A surface that mixes exposed strand backbone, greasy side chains and charged groups poses an awkward chemical problem: a binder must cover the nonpolar parts while compensating every polar group it strips of water. Here that surface is a strand and its flanking helices on a MobA-like NTP transferase domain-containing protein from Eubacteriales, and the binder is a nanobody. All structures and outcomes below are model predictions, and none has been checked by experiment.

Target: MEKIVLILLAAGDSRRFNGNKLLHLFDGKPMYRYLVDEIGKLPETLFEKKIVVTQYQEIMDALGEEGYLVVENHESELGISHSIELGIRAAEAWGDCGFCFAVCDQPYLKGETVRTLVDGFLRSGKGIGCLSCQGELGNPAVFSNRYREELLALEGDVGGRRIIRRHPDDLFLCEVEDGRELVDVDVKKG

Starting nanobody: QVQLVESGGGLVQAGGSLRLSCAASGRTDSIDVMGWFRQAPGKEREIVGAIIWRSGRTYYADSVRGRVTISRDYAQNTVYLQMNSLKPEDTAVYYCAALPVLIRPRQLEAQLAHYWGQGTQVTVSS

Computed backbone of the complex, before any changes:
């Protein structure tokens, strides 16, 4: 079976509000901790390695002690495509692996859903997997290594959704009953 | 593509000092982290220390901390390993490594390195 590396995209725009939401308290807990804690419940064998791409020192310090390889993104203004690139470059140390991209602004996403997505993707024979609820697609998204070059070719504030739309015949959908799991919470004011 | 060439190895008496150099060539503008590793006969390759190319921030393994210094020269694309108070257990082949991703130097491991030099022998006699 293909090995999967988790790439946690935790770098924000350099604009003050988007970059800060992962560190803001949501219901008494920093936003980024919700998904990280859920992933921490999963078997150590689910991911060959966990990588976090971030510019925030608090996240670097915390996840560096929790088994994550910390990759610094000094140029978050280049958009999410740059964070994807950095994650993939770091993942090269683990060979020809698939990539599971997750974002830290989904406080309702359950760890078991992430496991179901990854396990289902691996059994599907498809090259792409993501969550779906009543036709709405969401993160996390999993890509076979064969999409490595297409992922590296993304530019600006364009993420893996662009590739998903190009390859509908190669897409595994992990259906989710509770659509709140796909919701990314925006705490920005103004 | 990056090529790394070590130099400066040799035979030295215990208590002595030695300075290794690693010259980088090719697409050196892509290098974010460089490190020194060593491998004694019959042992696994182990980190000696690492440096962030642009900031100069360093990390040293506990076994050598206080006895080594890593530095770099921007103009010559060269990283150095100064070793002092050498012991016979420092005998090993020393390798330079480079990584084109900015990680914390403390997290550098052999499998993360994208580029390696061919190594230089250091032998410390009693």
């Amino acid at each position: 079976m293909e090995k999967i590396v988790l790439i946690l995209l935790a770098a924000g725009d350099s604009r003050r509000f988007n970059g800060n939401k992962l560190l803001h308290l949501f219901d008494g807990k920093p936003m980024y901790r919700y998904l990280v804690d859920e992933i921490g419940k999963l078997p150590e064998t689910l991911f060959e390695k966990k990588i976090v791409v971030t510019q925030y020192q608090e996240i670097m310090d915390a996840l560096g002690e929790e088994g994550y390889l910390v990759v610094e993104n000094h140029e978050s203004e280049l958009g999410i495509s740059h964070s994807i690139e950095l994650g993939i470059r770091a993942a090269e140390a683990w060979g020809d692996c698939g990539f599971c991209f997750a974002v830290c602004d989904q406080p309702y996403l359950k760890g078991e859903t992430v496991r179901t997505l990854v396990d289902g993707f691996l059994r599907s024979g498809k090259g792409i997997g993501c969550l779906s609820c009543q036709g709405e697609l969401g993160n996390p998204a999993v890509f076979s290594n064969r999409y490595r070059e297409e992922l590296l070719a993304l530019e600006g504030d364009v993420g893996g959704r662009r590739i998903i739309r190009r390859h509908p015949d190669d897409l595994f959908l992990c259906e989710v009953e509770d659509g709140r799991e796909l919701v990314d919470v925006d705490v920005k004011k103004g | 593509q990056v090529q790394l060439v070590e130099s400066g190895g040799g035979l030295v008496q215990a208590g002595g000092s030695l300075r290794l150099s690693c010259a980088a060539s090719g697409r050196t503008d892509s290098i974010d982290v460089m490190g020194w590793f060593r491998q004694a006969p019959g042992k696994e390759r182990e980190i000696v220390g690492a440096i962030i190319w642009r900031s100069g921030r360093t990390y040293y393994a506990d076994s050598v901390r206080g006895r080594v210094t890593i530095s770099r020269d921007y103009a010559q694309n060269t990283v150095y390993l100064q070793m002092n108070s050498l012991k016979p257990e420092d005998t090993a082949v020393y390798y330079c490594a480079a990584l084109p991703v900015l990680i914390r130097p403390r997290q550098l491991e052999a499998q993360l390195a994208h580029y390696w030099g061919q190594g230089t022998q250091v032998t410390v006699s009693s």

Numbering runs sequentially along each chain, with no antibody scheme. Swaps always refer to the nanobody, and each round is compared with the current lead, initially the starting design.

## Round 1: L102Y

L102Y is disfavored by the calculation. In the binder's CDR3 loop, Leu102 lies against target Glu72, and their backbones hydrogen-bond. Tyrosine keeps these contacts and reaches target His74. Meanwhile, binder Val101 loses target Val71, and binder His114 gains a hydrogen bond to target Arg89's backbone. The ring may fit less comfortably, though the contacts reveal no clear cause.

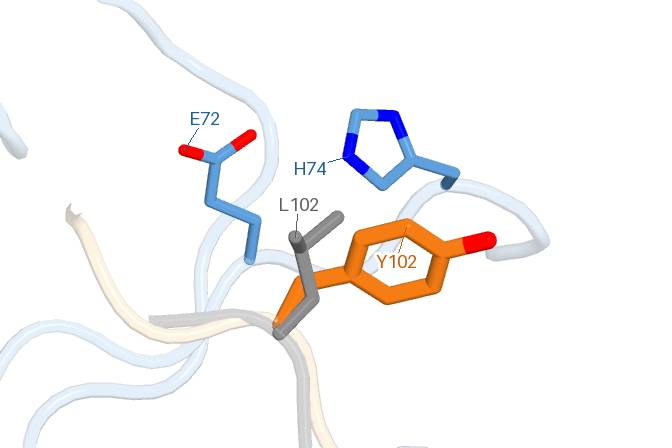
L102Y beside target Glu72 and His74, with the old side chain gray, the new one orange and target residues blue. In every panel, a dashed line is a polar contact in that particular model; the text counts only contacts that most of the models share.

## Round 2: L102Q+Q111F

Together, L102Q+Q111F are predicted to impair binding. Gln102 adds hydrogen bonds to target Glu72 and His74, while binder Val101 trades target Val71 for Leu86. Phe111, also in CDR3, still covers target Ala93 and Trp94 but cannot make glutamine's hydrogen bond to the Ala93 backbone. Either swap could be responsible, and new hydrogen bonds may barely repay the cost of shedding water.

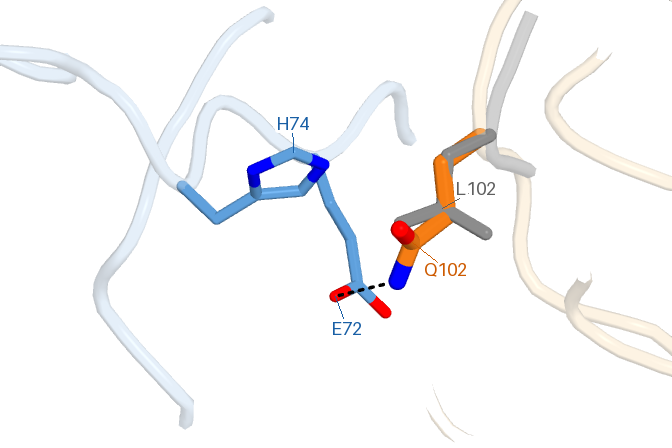
L102Q with target Glu72 and His74.

## Round 3: R57L+V101A

The calculation disfavors R57L+V101A. In CDR2, Arg57 gives up its salt bridge to target Glu72. In CDR3, shrinking Val101 to alanine removes its packing against target Val71, Arg89 and Ala90. Neither replacement finds a lasting partner, and this round alone cannot separate the losses.

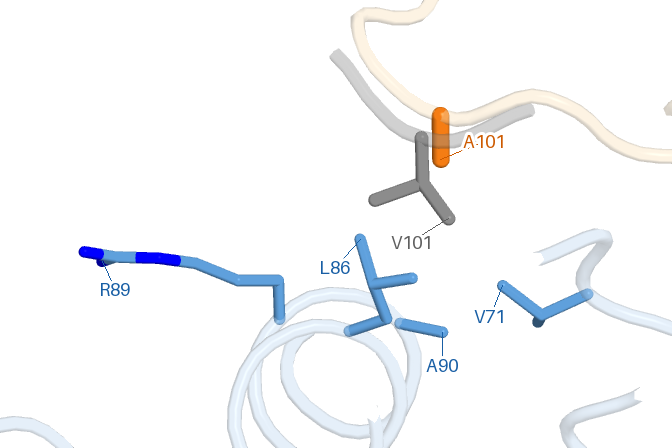
V101A with target Val71, Leu86, Arg89 and Ala90.

## Round 4: R104P+L112V

R104P+L112V leaves predicted binding about the same, so the lead stands. Proline retains target Val70 but drops arginine's salt bridge to Asp61 and hydrogen bond to the Met60 backbone. The shorter Val112 keeps target Leu69 but no longer reaches Ala93 or Trp94. Those contacts may be dispensable, or one swap may offset the other.

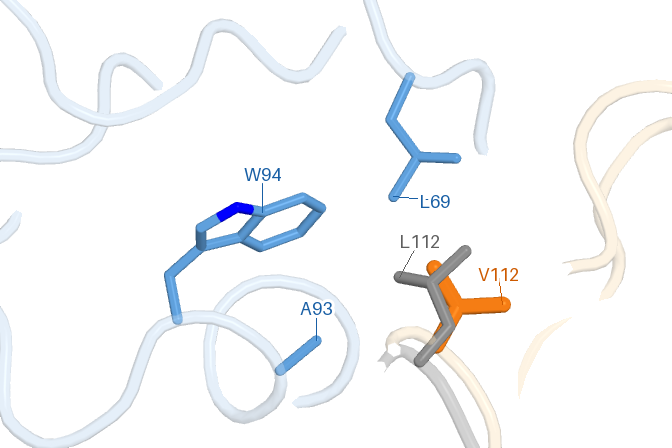
L112V with target Leu69, Ala93 and Trp94.

## Round 5: R57D+I103V

With R57D+I103V, the calculation is essentially indifferent, and neither swap is kept. Val103 rests on target Leu69 as isoleucine does, and binder His114 gains the Arg89 backbone hydrogen bond. Asp57 loses the salt bridge to target Glu72 without evident cost, which points toward V101A as the likelier problem in round 3.

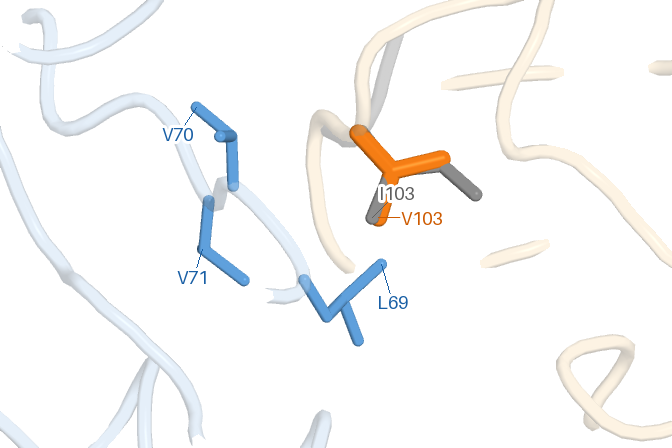
I103V with target Leu69, Val70 and Val71.

## Round 6: R104L+Q111N

R104L+Q111N is predicted to improve binding, and both swaps enter the current lead. Leu104 keeps target Val70 while abandoning the polar links to Met60 and Asp61. Asn111 preserves the hydrogen bond to target Ala93's backbone but leaves Trp94. Leucine may suit the nonpolar Val70, and a shorter amide has less flexibility to lose on binding, but neither swap can take sole credit.

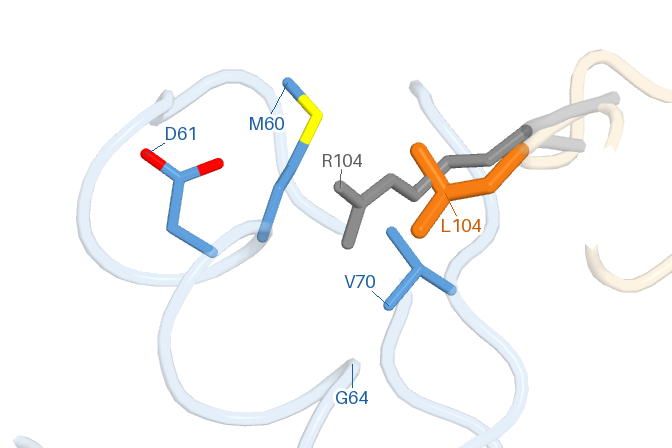
R104L with target Met60, Asp61, Gly64 and Val70.

## Round 7: L102I+Q107T

L102I+Q107T is strongly disfavored by the calculation. No reliable bound arrangement emerges, so the new contacts are unknown. In the lead, CDR3's Gln107 hydrogen-bonds to the backbone of target Tyr68 and Val70 and leans on Leu69. Threonine may be too short for this, while isoleucine's branching near the main chain could disturb the backbone pairing with target Glu72.

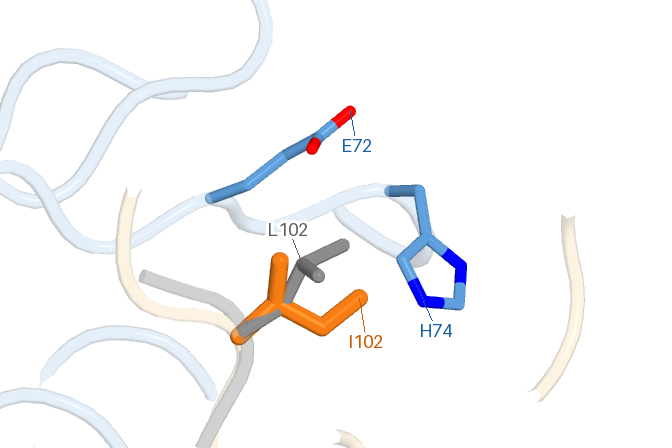
L102I with target Glu72 and His74.

## Round 8: P100I

The calculation favors P100I, which joins the current lead. Pro100 in CDR3 has no lasting target contact, whereas isoleucine settles against target Arg89, plausibly along its hydrocarbon stem. Removing proline may also let the loop adjust. Binder Val101 moves from target Val71 to Leu86, His114 exchanges a hydrogen bond to Glu92 for one to the Arg89 backbone, and Leu112 leaves Ala93.

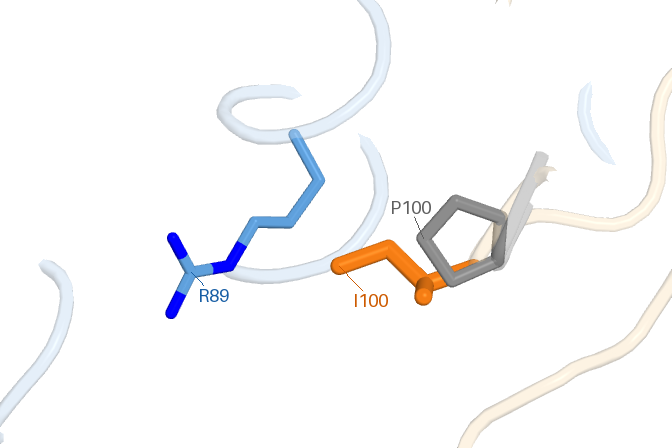
P100I with target Arg89.

## Round 9: N111S+H114Y

Predicted binding hardly moves with N111S+H114Y, and the lead is unchanged. Asn111, by now only packed against target Ala93, becomes a serine that grazes it. Tyr114 loses histidine's hydrogen bond to target Arg89, and binder Leu112 leaves Trp94. New packing of binder Ile103 on target Val71, and binder Ala113 on target Glu92, may compensate.

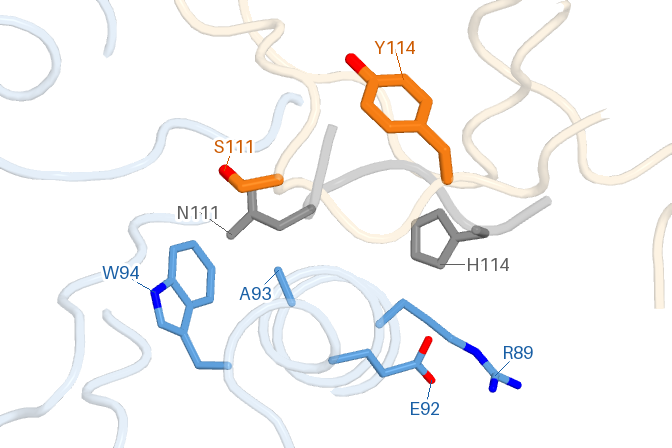
N111S+H114Y with target Arg89, Glu92, Ala93 and Trp94.

## Round 10: I100M+N111S

I100M+N111S is neutral in the calculation and is not carried forward. Methionine only brushes target Arg89, and serine again makes marginal contact with Ala93. Snug packing at these spots therefore seems optional, and isoleucine's earlier benefit may owe something to replacing proline.

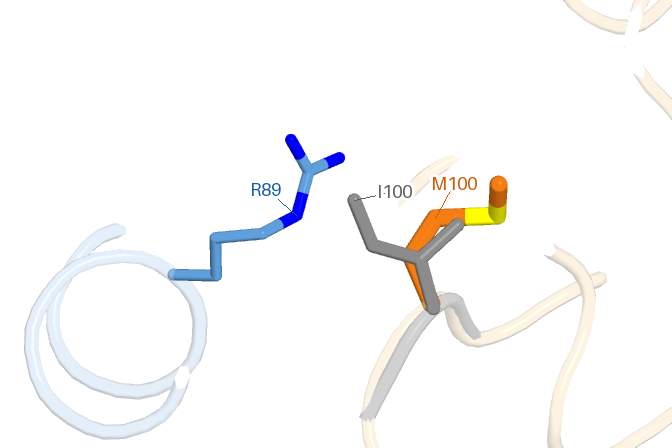
I100M with target Arg89.

## Round 11: Q107L+N111V

Q107L+N111V is predicted to impair binding severely. Again the model cannot place the nanobody reliably. Leucine lacks the amide that bonds to the backbone of target Tyr68 and Val70, and valine replaces the asparagine beside target Ala93. Since position 111 tolerates serine and round 7 also removes Gln107, that glutamine is the main suspect, although it is never swapped alone.

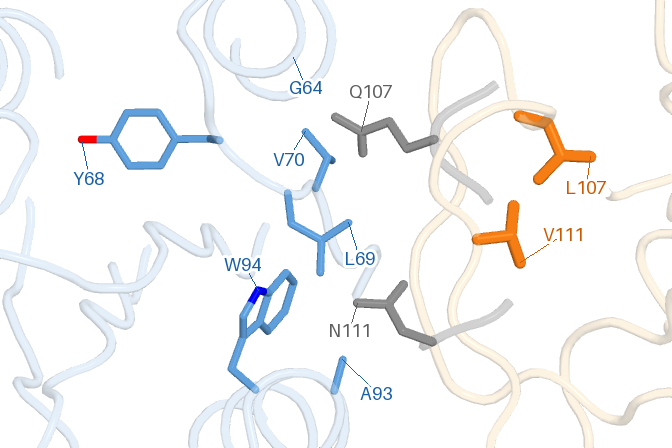
Q107L+N111V laid onto the earlier design's pose, with target Gly64, Tyr68, Leu69, Val70, Ala93 and Trp94.

## Round 12: R57S

R57S makes no appreciable difference to predicted binding, so arginine stays. In the current lead, Arg57 has already lost steady contact with the target, and serine makes none either. Binder Leu112 regains target Ala93, to no evident benefit.

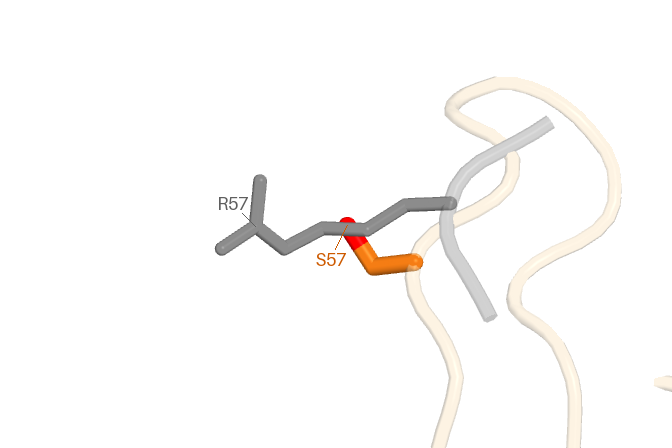
R57S, with no target residue close enough to be drawn.

## Round 13: I100Q+V101T

The calculation heavily disfavors I100Q+V101T. Gln100 lets go of target Arg89, and Thr101 touches Val71 instead of Leu86, Arg89 and Ala90. Binder His114 loses its Arg89 hydrogen bond, while Leu112 regains Ala93. Threonine is nearly valine's shape, so added polarity against this helix is a plausible cause, though the blame cannot be divided between the swaps.

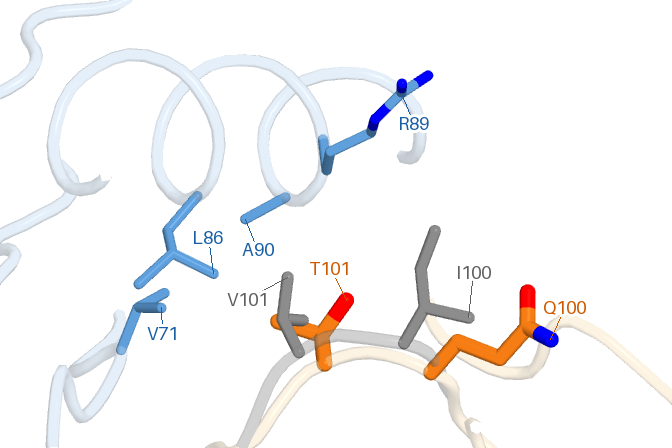
I100Q+V101T with target Val71, Leu86, Arg89 and Ala90.

## Round 14: V33I+P105L

V33I+P105L is favored by the calculation, and both swaps pass into the current lead. Neither position 33 in CDR1 nor 105 in CDR3 holds a steady target contact, before or after. Binder Leu112 recovers target Ala93, and Val101 loses Ala90. These small shifts do not explain the gain, which may come indirectly from loop shape.

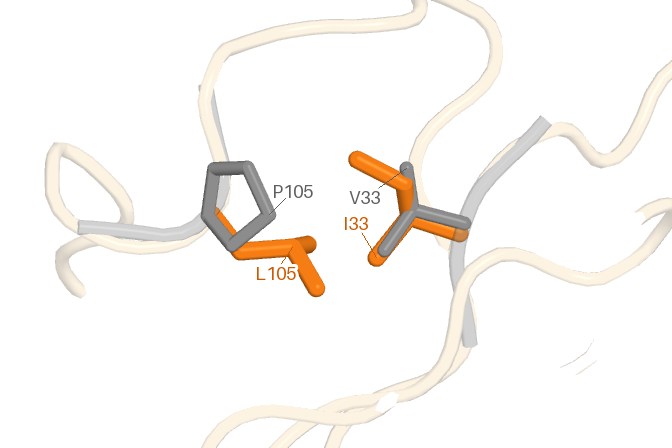
V33I+P105L, with no target residue close enough to be drawn.

## Round 15: H114E

H114E is predicted to impair binding. Glutamate loses histidine's hydrogen bond to the target Arg89 backbone and brings a negative charge near target Glu92. Binder Val101 also slips off Arg89. Tyrosine drops the same hydrogen bond in round 9 without a net penalty, so charge repulsion is the likelier explanation.

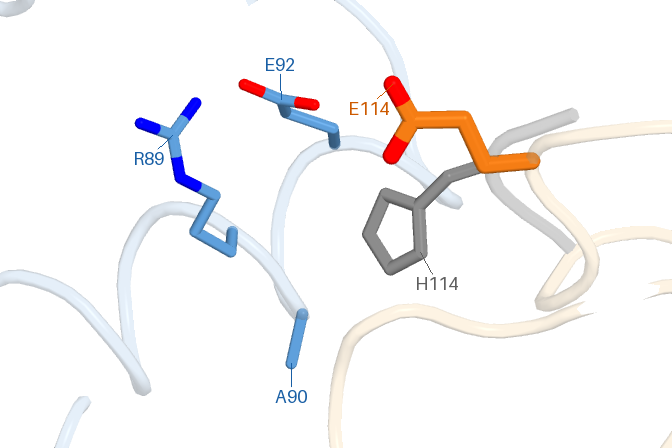
H114E with target Arg89, Glu92 and Ala90.

## What this target wants

The best design is the round 14 lead, carrying V33I+P100I+R104L+P105L+Q111N. It is predicted to bind far better than the start, and its interface is modelled with confidence.

Final nanobody: QVQLVESGGGLVQAGGSLRLSCAASGRTDSIDIMGWFRQAPGKEREIVGAIIWRSGRTYYADSVRGRVTISRDYAQNTVYLQMNSLKPEDTAVYYCAALIVLILLRQLEANLAHYWGQGTQVTVSS

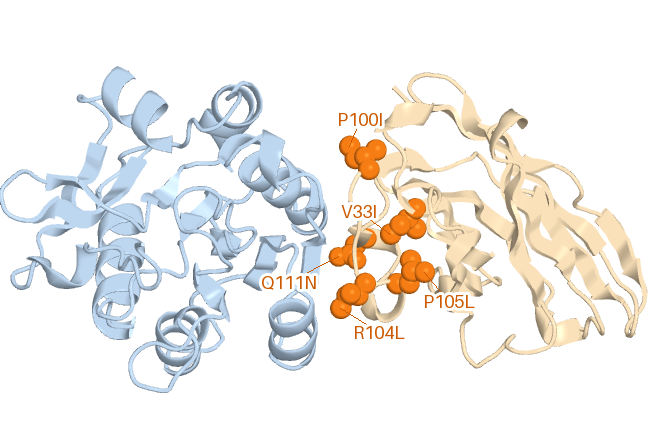
The final complex, with the target pale blue, the binder pale orange and side chains that differ from the start as orange spheres.

The predictions favor an interface carried by CDR3. Along the target strand, they favor binder Leu102 pairing its backbone with Glu72, and the Gln107 amide bonding to the backbone of Tyr68 and Val70. Nonpolar side chains at binder 103 and 112 cover target Leu69, while Leu104 covers Val70. Binder Arg106 forms a salt bridge with target Glu65, though no swap probes its value.

Against the helix bearing target Leu86 and Arg89, the predictions favor hydrophobic residues: isoleucine or methionine at binder 100, and valine at 101. A small polar residue suits 111, histidine or tyrosine is accepted at 114, and position 57 appears permissive.

They argue against tyrosine at 102 and negative charge at 114. With less certainty, because the swaps come in pairs, they also discourage replacing Gln107, shrinking Val101, or making positions 100 and 101 polar.